# Designing a minibinder against a saccharopine dehydrogenase NADP binding domain-containing protein

The target is the saccharopine dehydrogenase NADP binding domain-containing protein from Hyphomicrobiales; the chain used here may be one domain of it.

Target sequence: MSAQLRLLVVGGYGTFGSRTIGLLKDEPRLHIIVAGRSHGKAETFCAAQEAAAVLQPAAFDRAATGRR

Starting binder, a minibinder of 92 residues: MKFTAELKELRKSADGSKKLARYILPEIGVEFWLIIDKSSKTGIRLYFDDGVNFESEESLEKYREFAEEYEDEVEEYAELIAEIVLKVMKNL

This is the structural model for those sequences.
Amino acid sequence: MSAQLRLLVVGGYGTFGSRTIGLLKDEPRLHIIVAGRSHGKAETFCAAQEAAAVLQPAAFDRAATGRR
Amino acid sequence: MKFTAELKELRKSADGSKKLARYILPEIGVEFWLIIDKSSKTGIRLYFDDGVNFESEESLEKYREFAEEYEDEVEEYAELIAEIVLKVMKNL
Repeated sequence: MSAQLRLLVVGGYGTFGSRTIGLLKDEPRLHIIVAGRSHGKAETFCAAQEAAAVLQPAAFDRAATGRR
Repeated sequence: MKFTAELKELRKSADGSKKLARYILPEIGVEFWLIIDKSSKTGIRLYFDDGVNFESEESLEKYREFAEEYEDEVEEYAELIAEIVLKVMKNL
């Protein structure tokens, strides 16, 4: 059975998120969704990484995701 | 300097399939959420929200100053967070 897991990181290109992803990105069983308010910043972050994990940019709009 | 992540809140769904853990880094007041959803095969969500979960502008400013000035300390926090995530993954 594949041990692949999706990990959604909201704030993934921010200070803590980017460093946390940096420690996790050499785990090939992870599919890390790098999310924040800017798809462009998420894309730029993912494109700059050399990673064994799959990195996928995503964007959230607070209005679109509801209130938390 | 040693940093810790304090568990501030733990919530579980009625059927036990979902767990929300809120941690705080007390030295700077930064919070993050770890959401585990065993009913979903995607499983784990990690929320860093640099300003949404702060109740005060003073805490936000301390966080920004800390991050700019203390990059090594931020890395230690990132290691703690990554360790928590990997531990949760092992227990799925």

The structures and binding effects described here are plausible, but all of them are computed predictions and none has been measured.

## Strand 4 and the loop before it

The first design carries one mutation, F to E at position 48, in the binder's strand 4. The starting binder has no modeled pose reliable enough to read, so we cannot say what F48 touches. Now, when it comes to F to E at position 48, binding to the target is predicted to stay about where it was. E48 has no dependable pose either, so the contacts offer no explanation. The starting binder, with F48, remains the best design so far.

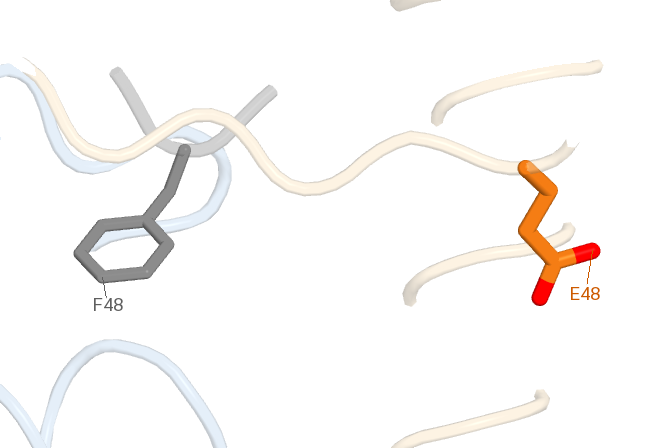
Close-up of F48E, with the old side chain in gray and the new one in orange; target residues are blue in these close-ups, but none is close enough to be drawn here. Here and below, any dashes link polar atoms that lie close in one sampled model; a bond that most other predictions lack is treated as absent in the text.

The next mutation is T to P at position 42, in the loop just before strand 4. T42 has no readable contacts, again for want of a trustworthy pose. As long as T to P at position 42 is included, the binder is expected to outbind the best design so far. The model now settles into a pose, and P42 lies at the edge of the target's L5 and R6, touching them only lightly. Contacts that slight do not account for the gain. P42 is carried forward.

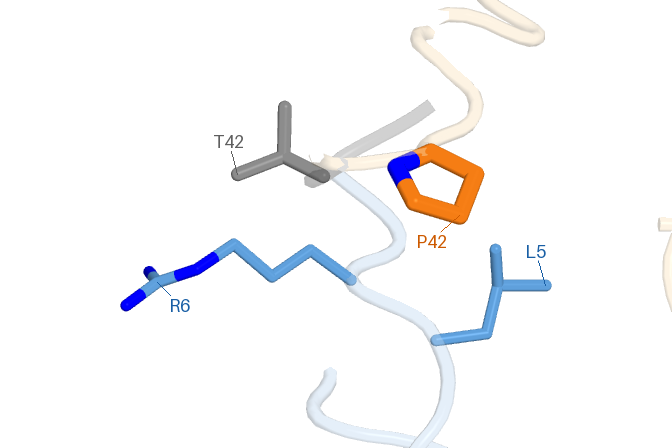
Close-up of T42P beside target residues L5 and R6.

## The far part of the helix

Three mutations now come together in the binder's long helix 1: E to V at position 79, I to S at position 81 and A to V at position 82. Before the change, E79 rests against the target's L23, I81 against T20, and A82 against L23 and L24. Introduced into the best design so far, the trio is predicted to produce a loss in binding to the target. The pose is no longer dependable, so the new contacts cannot be read. One possible factor is that serine is smaller and more polar than isoleucine, but the three mutations cannot be separated here. E79, I81 and A82 all stay.

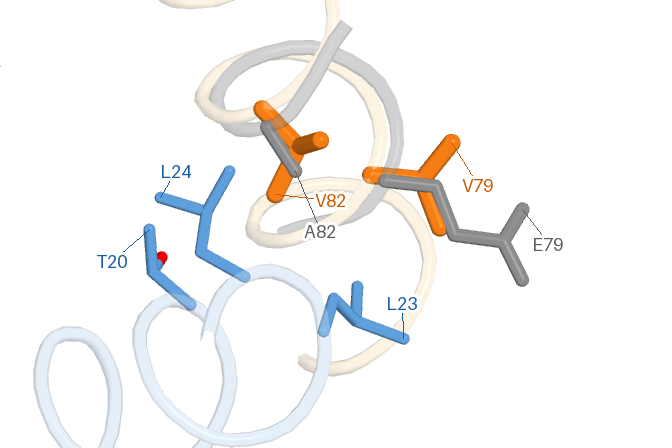
Close-up of A82V and E79V near target residues T20, L23 and L24.

## Strand 4, the loop after it and the start of the helix

This design combines G to M at position 43 in strand 4, N to Q at position 53 in the following loop, and Y to Q at position 63 and V to A at position 88 in the helix. G43 grazes the target's L5 and R6, Y63 grazes T15 and F16, and N53 and V88 make no steady contact. Modeling suggests that, upon these four mutations, the binder gains affinity for the target. M43 now packs against R6 and L8. Q63 hydrogen-bonds to T15 through its backbone, and its side chain bonds to T15's backbone. Q53 and A88 still touch nothing steadily. Elsewhere, binder residue E55 trades a salt bridge with the target's R37 for a hydrogen bond to that residue's backbone, while I44 loses its packing on L5 and M89 its packing on R29. Glutamine's polar side chain may help at T15, but the gain belongs to the group. All four mutations are kept.

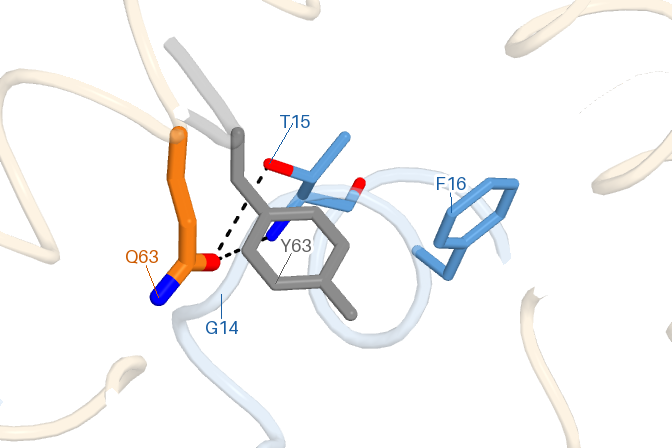
Close-up of Y63Q near target residues G14, T15 and F16.

The next design tests one of those four alone, taking M back to G at position 43. In the best design so far, M43 packs against the target's R6 and L8. Summary for M to G at position 43: a neutral change, by prediction. G43 falls back to light contact with L5 and R6. Since losing the larger side chain costs almost nothing here, M43 probably contributed little to the previous gain. M43 stays in the best design so far.

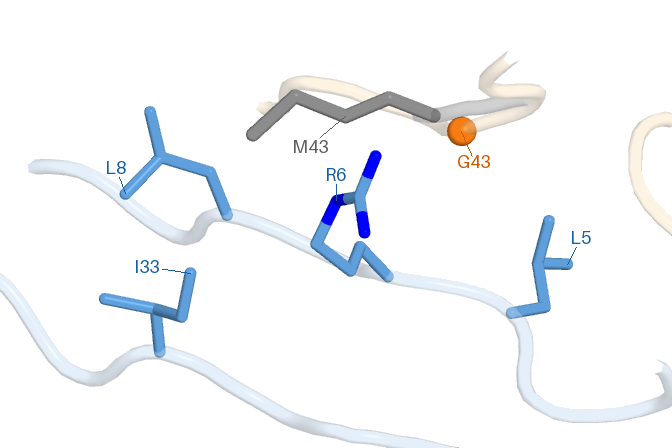
Close-up of M43G near target residues L5, R6, L8 and I33.

Next comes F to I at position 66, in the helix, where F66 only skims the target's F16. Now, when it comes to F to I at position 66, binding to the target is predicted to hold roughly steady. I66 has no steady contact with the target, and E55 loses its hydrogen bond to the backbone of R37. F66 had little contact to lose, which may be why the effect is so small. F66 is retained.

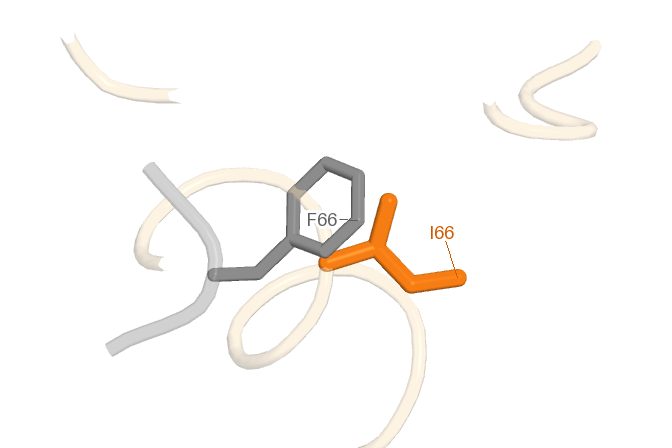
Close-up of F66I, with no target residue close enough to be drawn.

Another trio follows: Y to L at position 47 in strand 4, with Q to Y at position 63 and V to Y at position 74 in the helix. Y47 packs on the target's V10, Q63 holds T15 through its two hydrogen bonds, and V74 packs on T15, F16 and R19. As long as these three mutations are included, the binder is expected to underperform the best design so far. L47 still packs on V10, and Y74 still reaches the same three residues as V74. Y63 packs on T15 and F16 and keeps one hydrogen bond to T15. E55, however, loses its hydrogen bonds to Y13 and to the backbone of R37. Those lost polar contacts may contribute, though no single mutation can be blamed. Y47, Q63 and V74 remain.

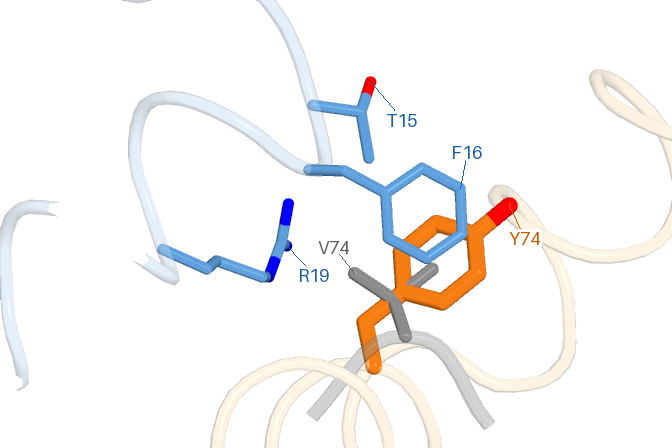
Close-up of V74Y near target residues T15, F16 and R19.

Position 47 changes again, this time Y to E, together with L to I at position 10 in strand 1 and F to P at position 54 in the loop after strand 4. Y47 packs on the target's V10, while L10 and F54 have no steady contact. Introduced into the best design so far, this set is predicted to produce a gain in binding to the target. E47 keeps its packing on V10, adds T65 and forms a salt bridge with R67. P54 lightly touches R37, and I10 still makes no steady contact. Elsewhere, E55 gains a salt bridge with the target's K41, and F66 now packs on F16. An acid facing a basic arginine is a likely contributor, although the three mutations were not tested apart. All three move forward.

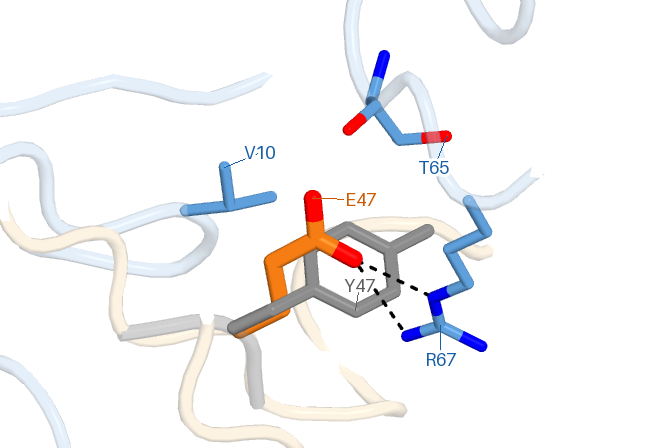
Close-up of Y47E near target residues V10, T65 and R67.

## The loop after strand 4 and the end of the helix

Two mutations come next: V to F at position 52, in the loop, and M to R at position 89, near the end of the helix. V52 makes a backbone hydrogen bond to the target's R37, and M89 packs on L5, L7 and L30. Modeling suggests that, upon this pair of mutations, the binder gains affinity for the target. F52 keeps the backbone bond and now packs on V10, F60, T65 and R67. R89 packs on L5 and forms a salt bridge with E27, though it also sits near the like-charged R29. I44 regains L5, while M43 loses L8. The large aromatic ring and the new charge pair could both help, but their shares are unknown. F52 and R89 are kept.

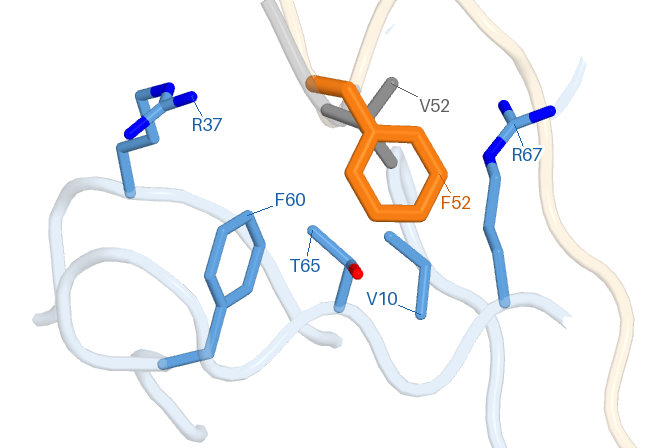
Close-up of V52F near target residues V10, R37, F60, T65 and R67.

The following design puts V to Y at position 74 together with R to A at position 89, both in the helix. V74 packs on the target's T15, F16 and R19; R89 packs on L5 and pairs with E27. Summary for this pair of mutations: a setback, by prediction. Y74 touches the same residues as V74, while A89 keeps only L5. F66 loses F16 and I81 loses T20, despite new packing by M43 on L8 and by R45 and E47 on T65. Alanine cannot replace arginine's charge opposite E27, which may be part of the loss. V74 and R89 stay.

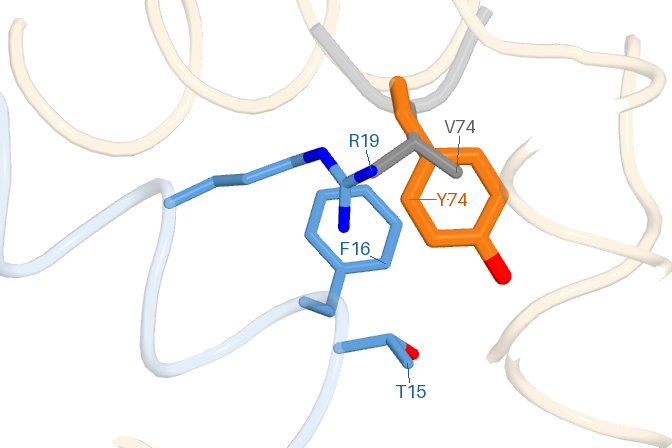
Close-up of V74Y near target residues T15, F16 and R19.

## Charged positions on the strands and helix

Here E becomes Q at position 31 in strand 3, E becomes P at position 47 in strand 4, and R becomes Q at position 89 in the helix. E31 has no steady contact. E47 packs on the target's V10 and R67 and forms salt bridges with R67 and R68, and R89 pairs with E27. Now, when it comes to these three mutations together, binding to the target is predicted to get far worse. No reliable pose remains from which to read new contacts. Neither P47 nor Q89 carries a charge, so neither could restore the lost salt bridges, a plausible but unseparated cause. E31, E47 and R89 are retained.

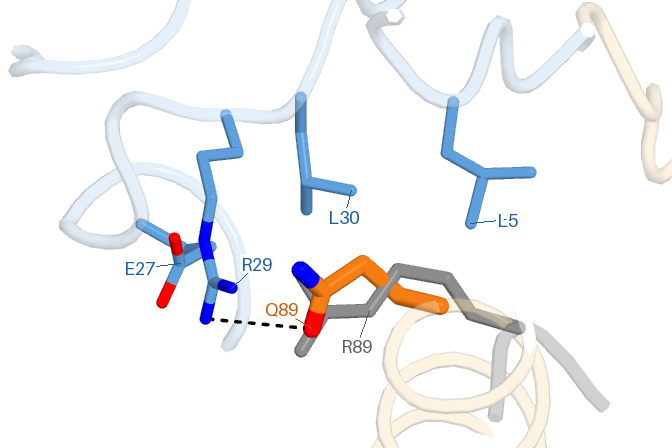
Close-up of R89Q near target residues L5, E27, R29 and L30.

## Strands 2 and 4 beside the target's tail

A single mutation takes L to V at position 20, in strand 2, where L20 packs on R68 near the end of the target chain. As long as L to V at position 20 is included, the binder is expected to outbind the best design so far. V20 packs on R67 instead. Around it, R11 hydrogen-bonds to the backbone of R67, I35 packs on G66 and E47 hydrogen-bonds to T65, while F52 gives up R67. The slightly smaller side chain may let the tail settle where more binder residues can reach it. V20 is carried forward.

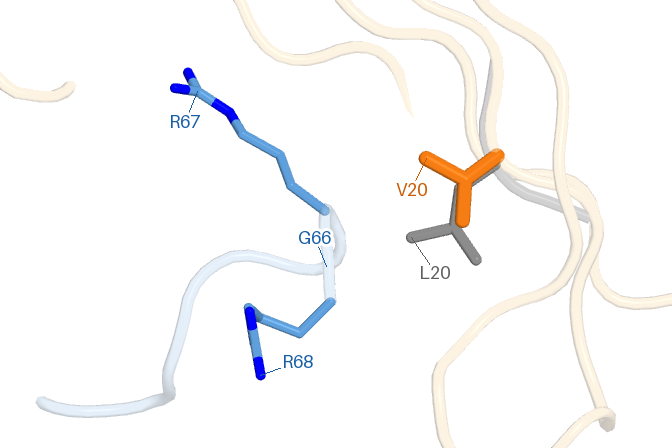
Close-up of L20V near target residues G66, R67 and R68.

Next is R to M at position 45, in strand 4, where R45 packs on the target's L8 and G66. Introduced into the best design so far, R to M at position 45 is predicted to produce a gain in binding to the target. M45 packs on the same two residues. F52 returns to R67, while L46 loses L7 and D49 loses a salt bridge with R67. An uncharged, greasy side chain probably suits L8 better than a charged one. M45 is kept.

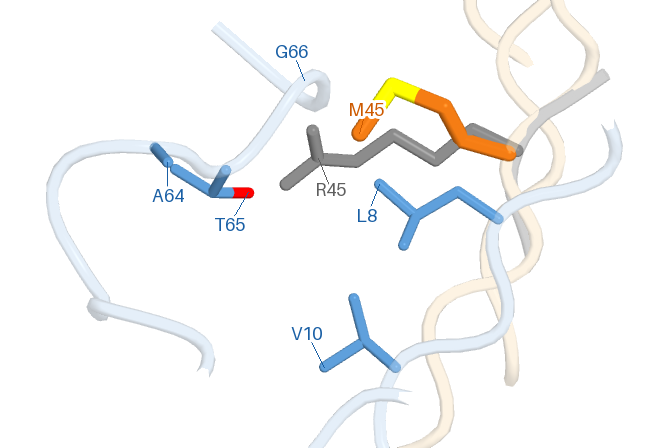
Close-up of R45M near target residues L8, V10, A64, T65 and G66.

## The helix face and the strand 4 backbone

The next mutation is A to L at position 82, in the helix, where A82 packs on the target's L23 and L24. Modeling suggests that, upon A to L at position 82, the binder loses a large amount of affinity for the target. L82 keeps L24 but not L23. L25 loses F16, and both I35 and M45 lose G66, while L46, E47 and Y77 pick up packing on L7, R67 and F16 respectively. Leucine is much bulkier than alanine, so there may be too little room for it here. A82 stays.

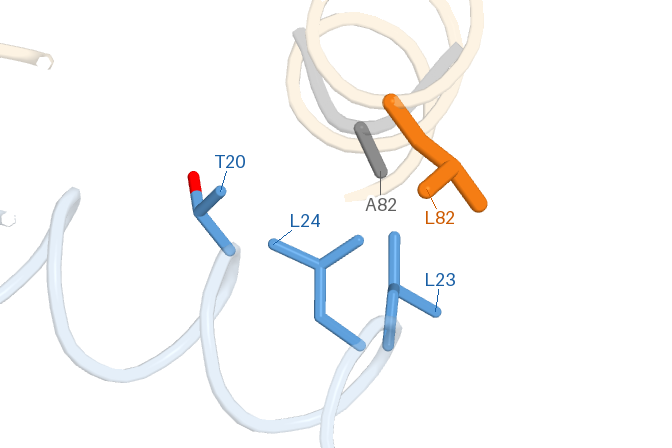
Close-up of A82L near target residues T20, L23 and L24.

Three mutations now fall around strand 4: P to D at position 42, L to F at position 46 and D to H at position 50. P42 lightly touches the target's R6. L46 shares backbone-to-backbone hydrogen bonds with L8 and V10, and the side chain of D50 hydrogen-bonds to the backbone of T15. Summary for these three mutations: a severe setback, by prediction. With no trustworthy pose, the new contacts are unknown. Swapping aspartate for histidine changes both size and charge at T15, which may matter, but the trio cannot be untangled. P42, L46 and D50 are retained.

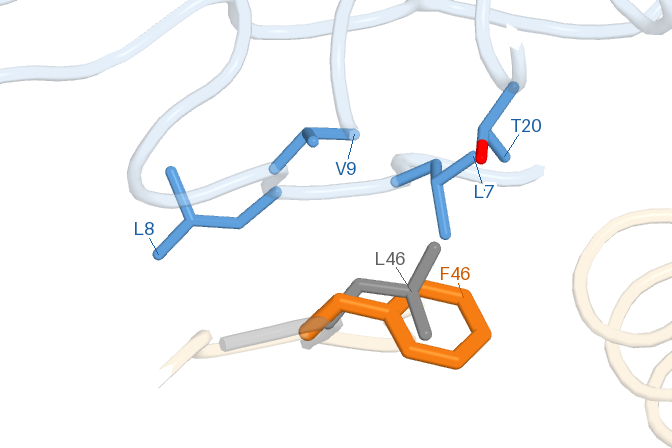
Close-up of L46F near target residues L7, L8, V9 and T20.

The last design changes A to K at position 78, in the helix, where A78 packs on the target's R19. Now, when it comes to A to K at position 78, binding to the target is predicted to become far worse. The pose is too uncertain to show what K78 touches. A long, positively charged side chain is a poor match for a position beside an arginine, which may explain the loss. A78 stays.

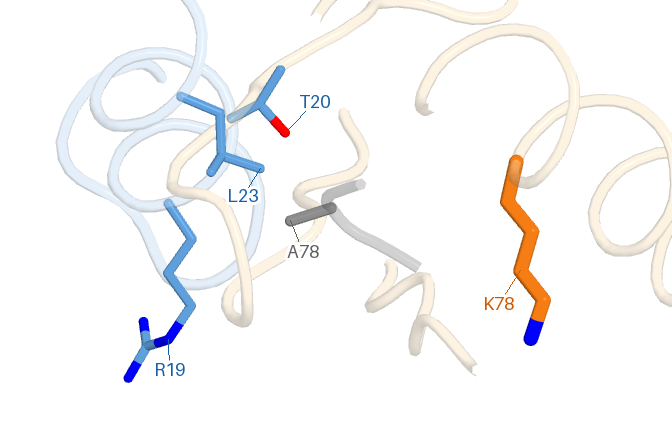
Close-up of A78K near target residues R19, T20 and L23.

The overall best is therefore the design that took in R to M at position 45, with every mutation kept before it. It is predicted to bind far better than the starting binder, and its modeled interface is now confident.

Final binder: MKFTAELKEIRKSADGSKKVARYILPEIGVEFWLIIDKSSKPMIMLEFDDGFQPESEESLEKQREFAEEYEDEVEEYAELIAEIVLKARKNL

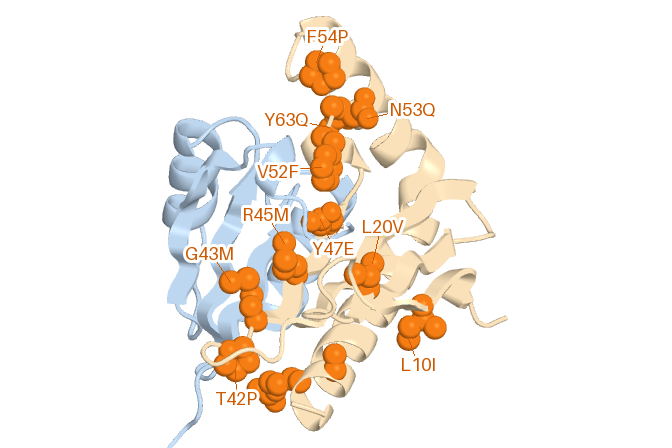
The whole final complex, with the target in pale blue, the binder in pale orange and the side chains that differ from the start as orange spheres.

## What this target wants from a binder

The predictions favor a binder that lines strand 4 up with the target's L8 and V10, holds its charged tail, and lays a close-fitting helix against its own helices.

In strand 4, I44, L46 and F48 share backbone hydrogen bonds with the target in the final model. Position 45 favors uncharged methionine over arginine. Position 43 is forgiving, since glycine and methionine come out about the same. Position 47 appears to want an acid facing R67: glutamate arrived in a gaining group, while leucine and proline each appeared in losing ones.

Beside the tail, valine is favored over leucine at position 20, and this was tested alone. In the loop after strand 4, phenylalanine at position 52 packs broadly and arrived with a gain, though alongside arginine at position 89. That arginine pairs with E27, and both designs that removed its charge were predicted to do worse, always with other mutations present.

On the helix, positions 78 and 82 call for small side chains. Lysine at 78 and leucine at 82 were each predicted to be very costly on their own, and valine at 82 sat in a losing trio. Glutamine at position 63 and valine at position 74 are reasonable choices near T15, but the evidence is weaker: tyrosine at either place was tried only in losing combinations.

What the predictions advise against, then, is bulk or added positive charge where the helix lies close to the target, and the loss of acids or bases that already have an opposite charge to meet.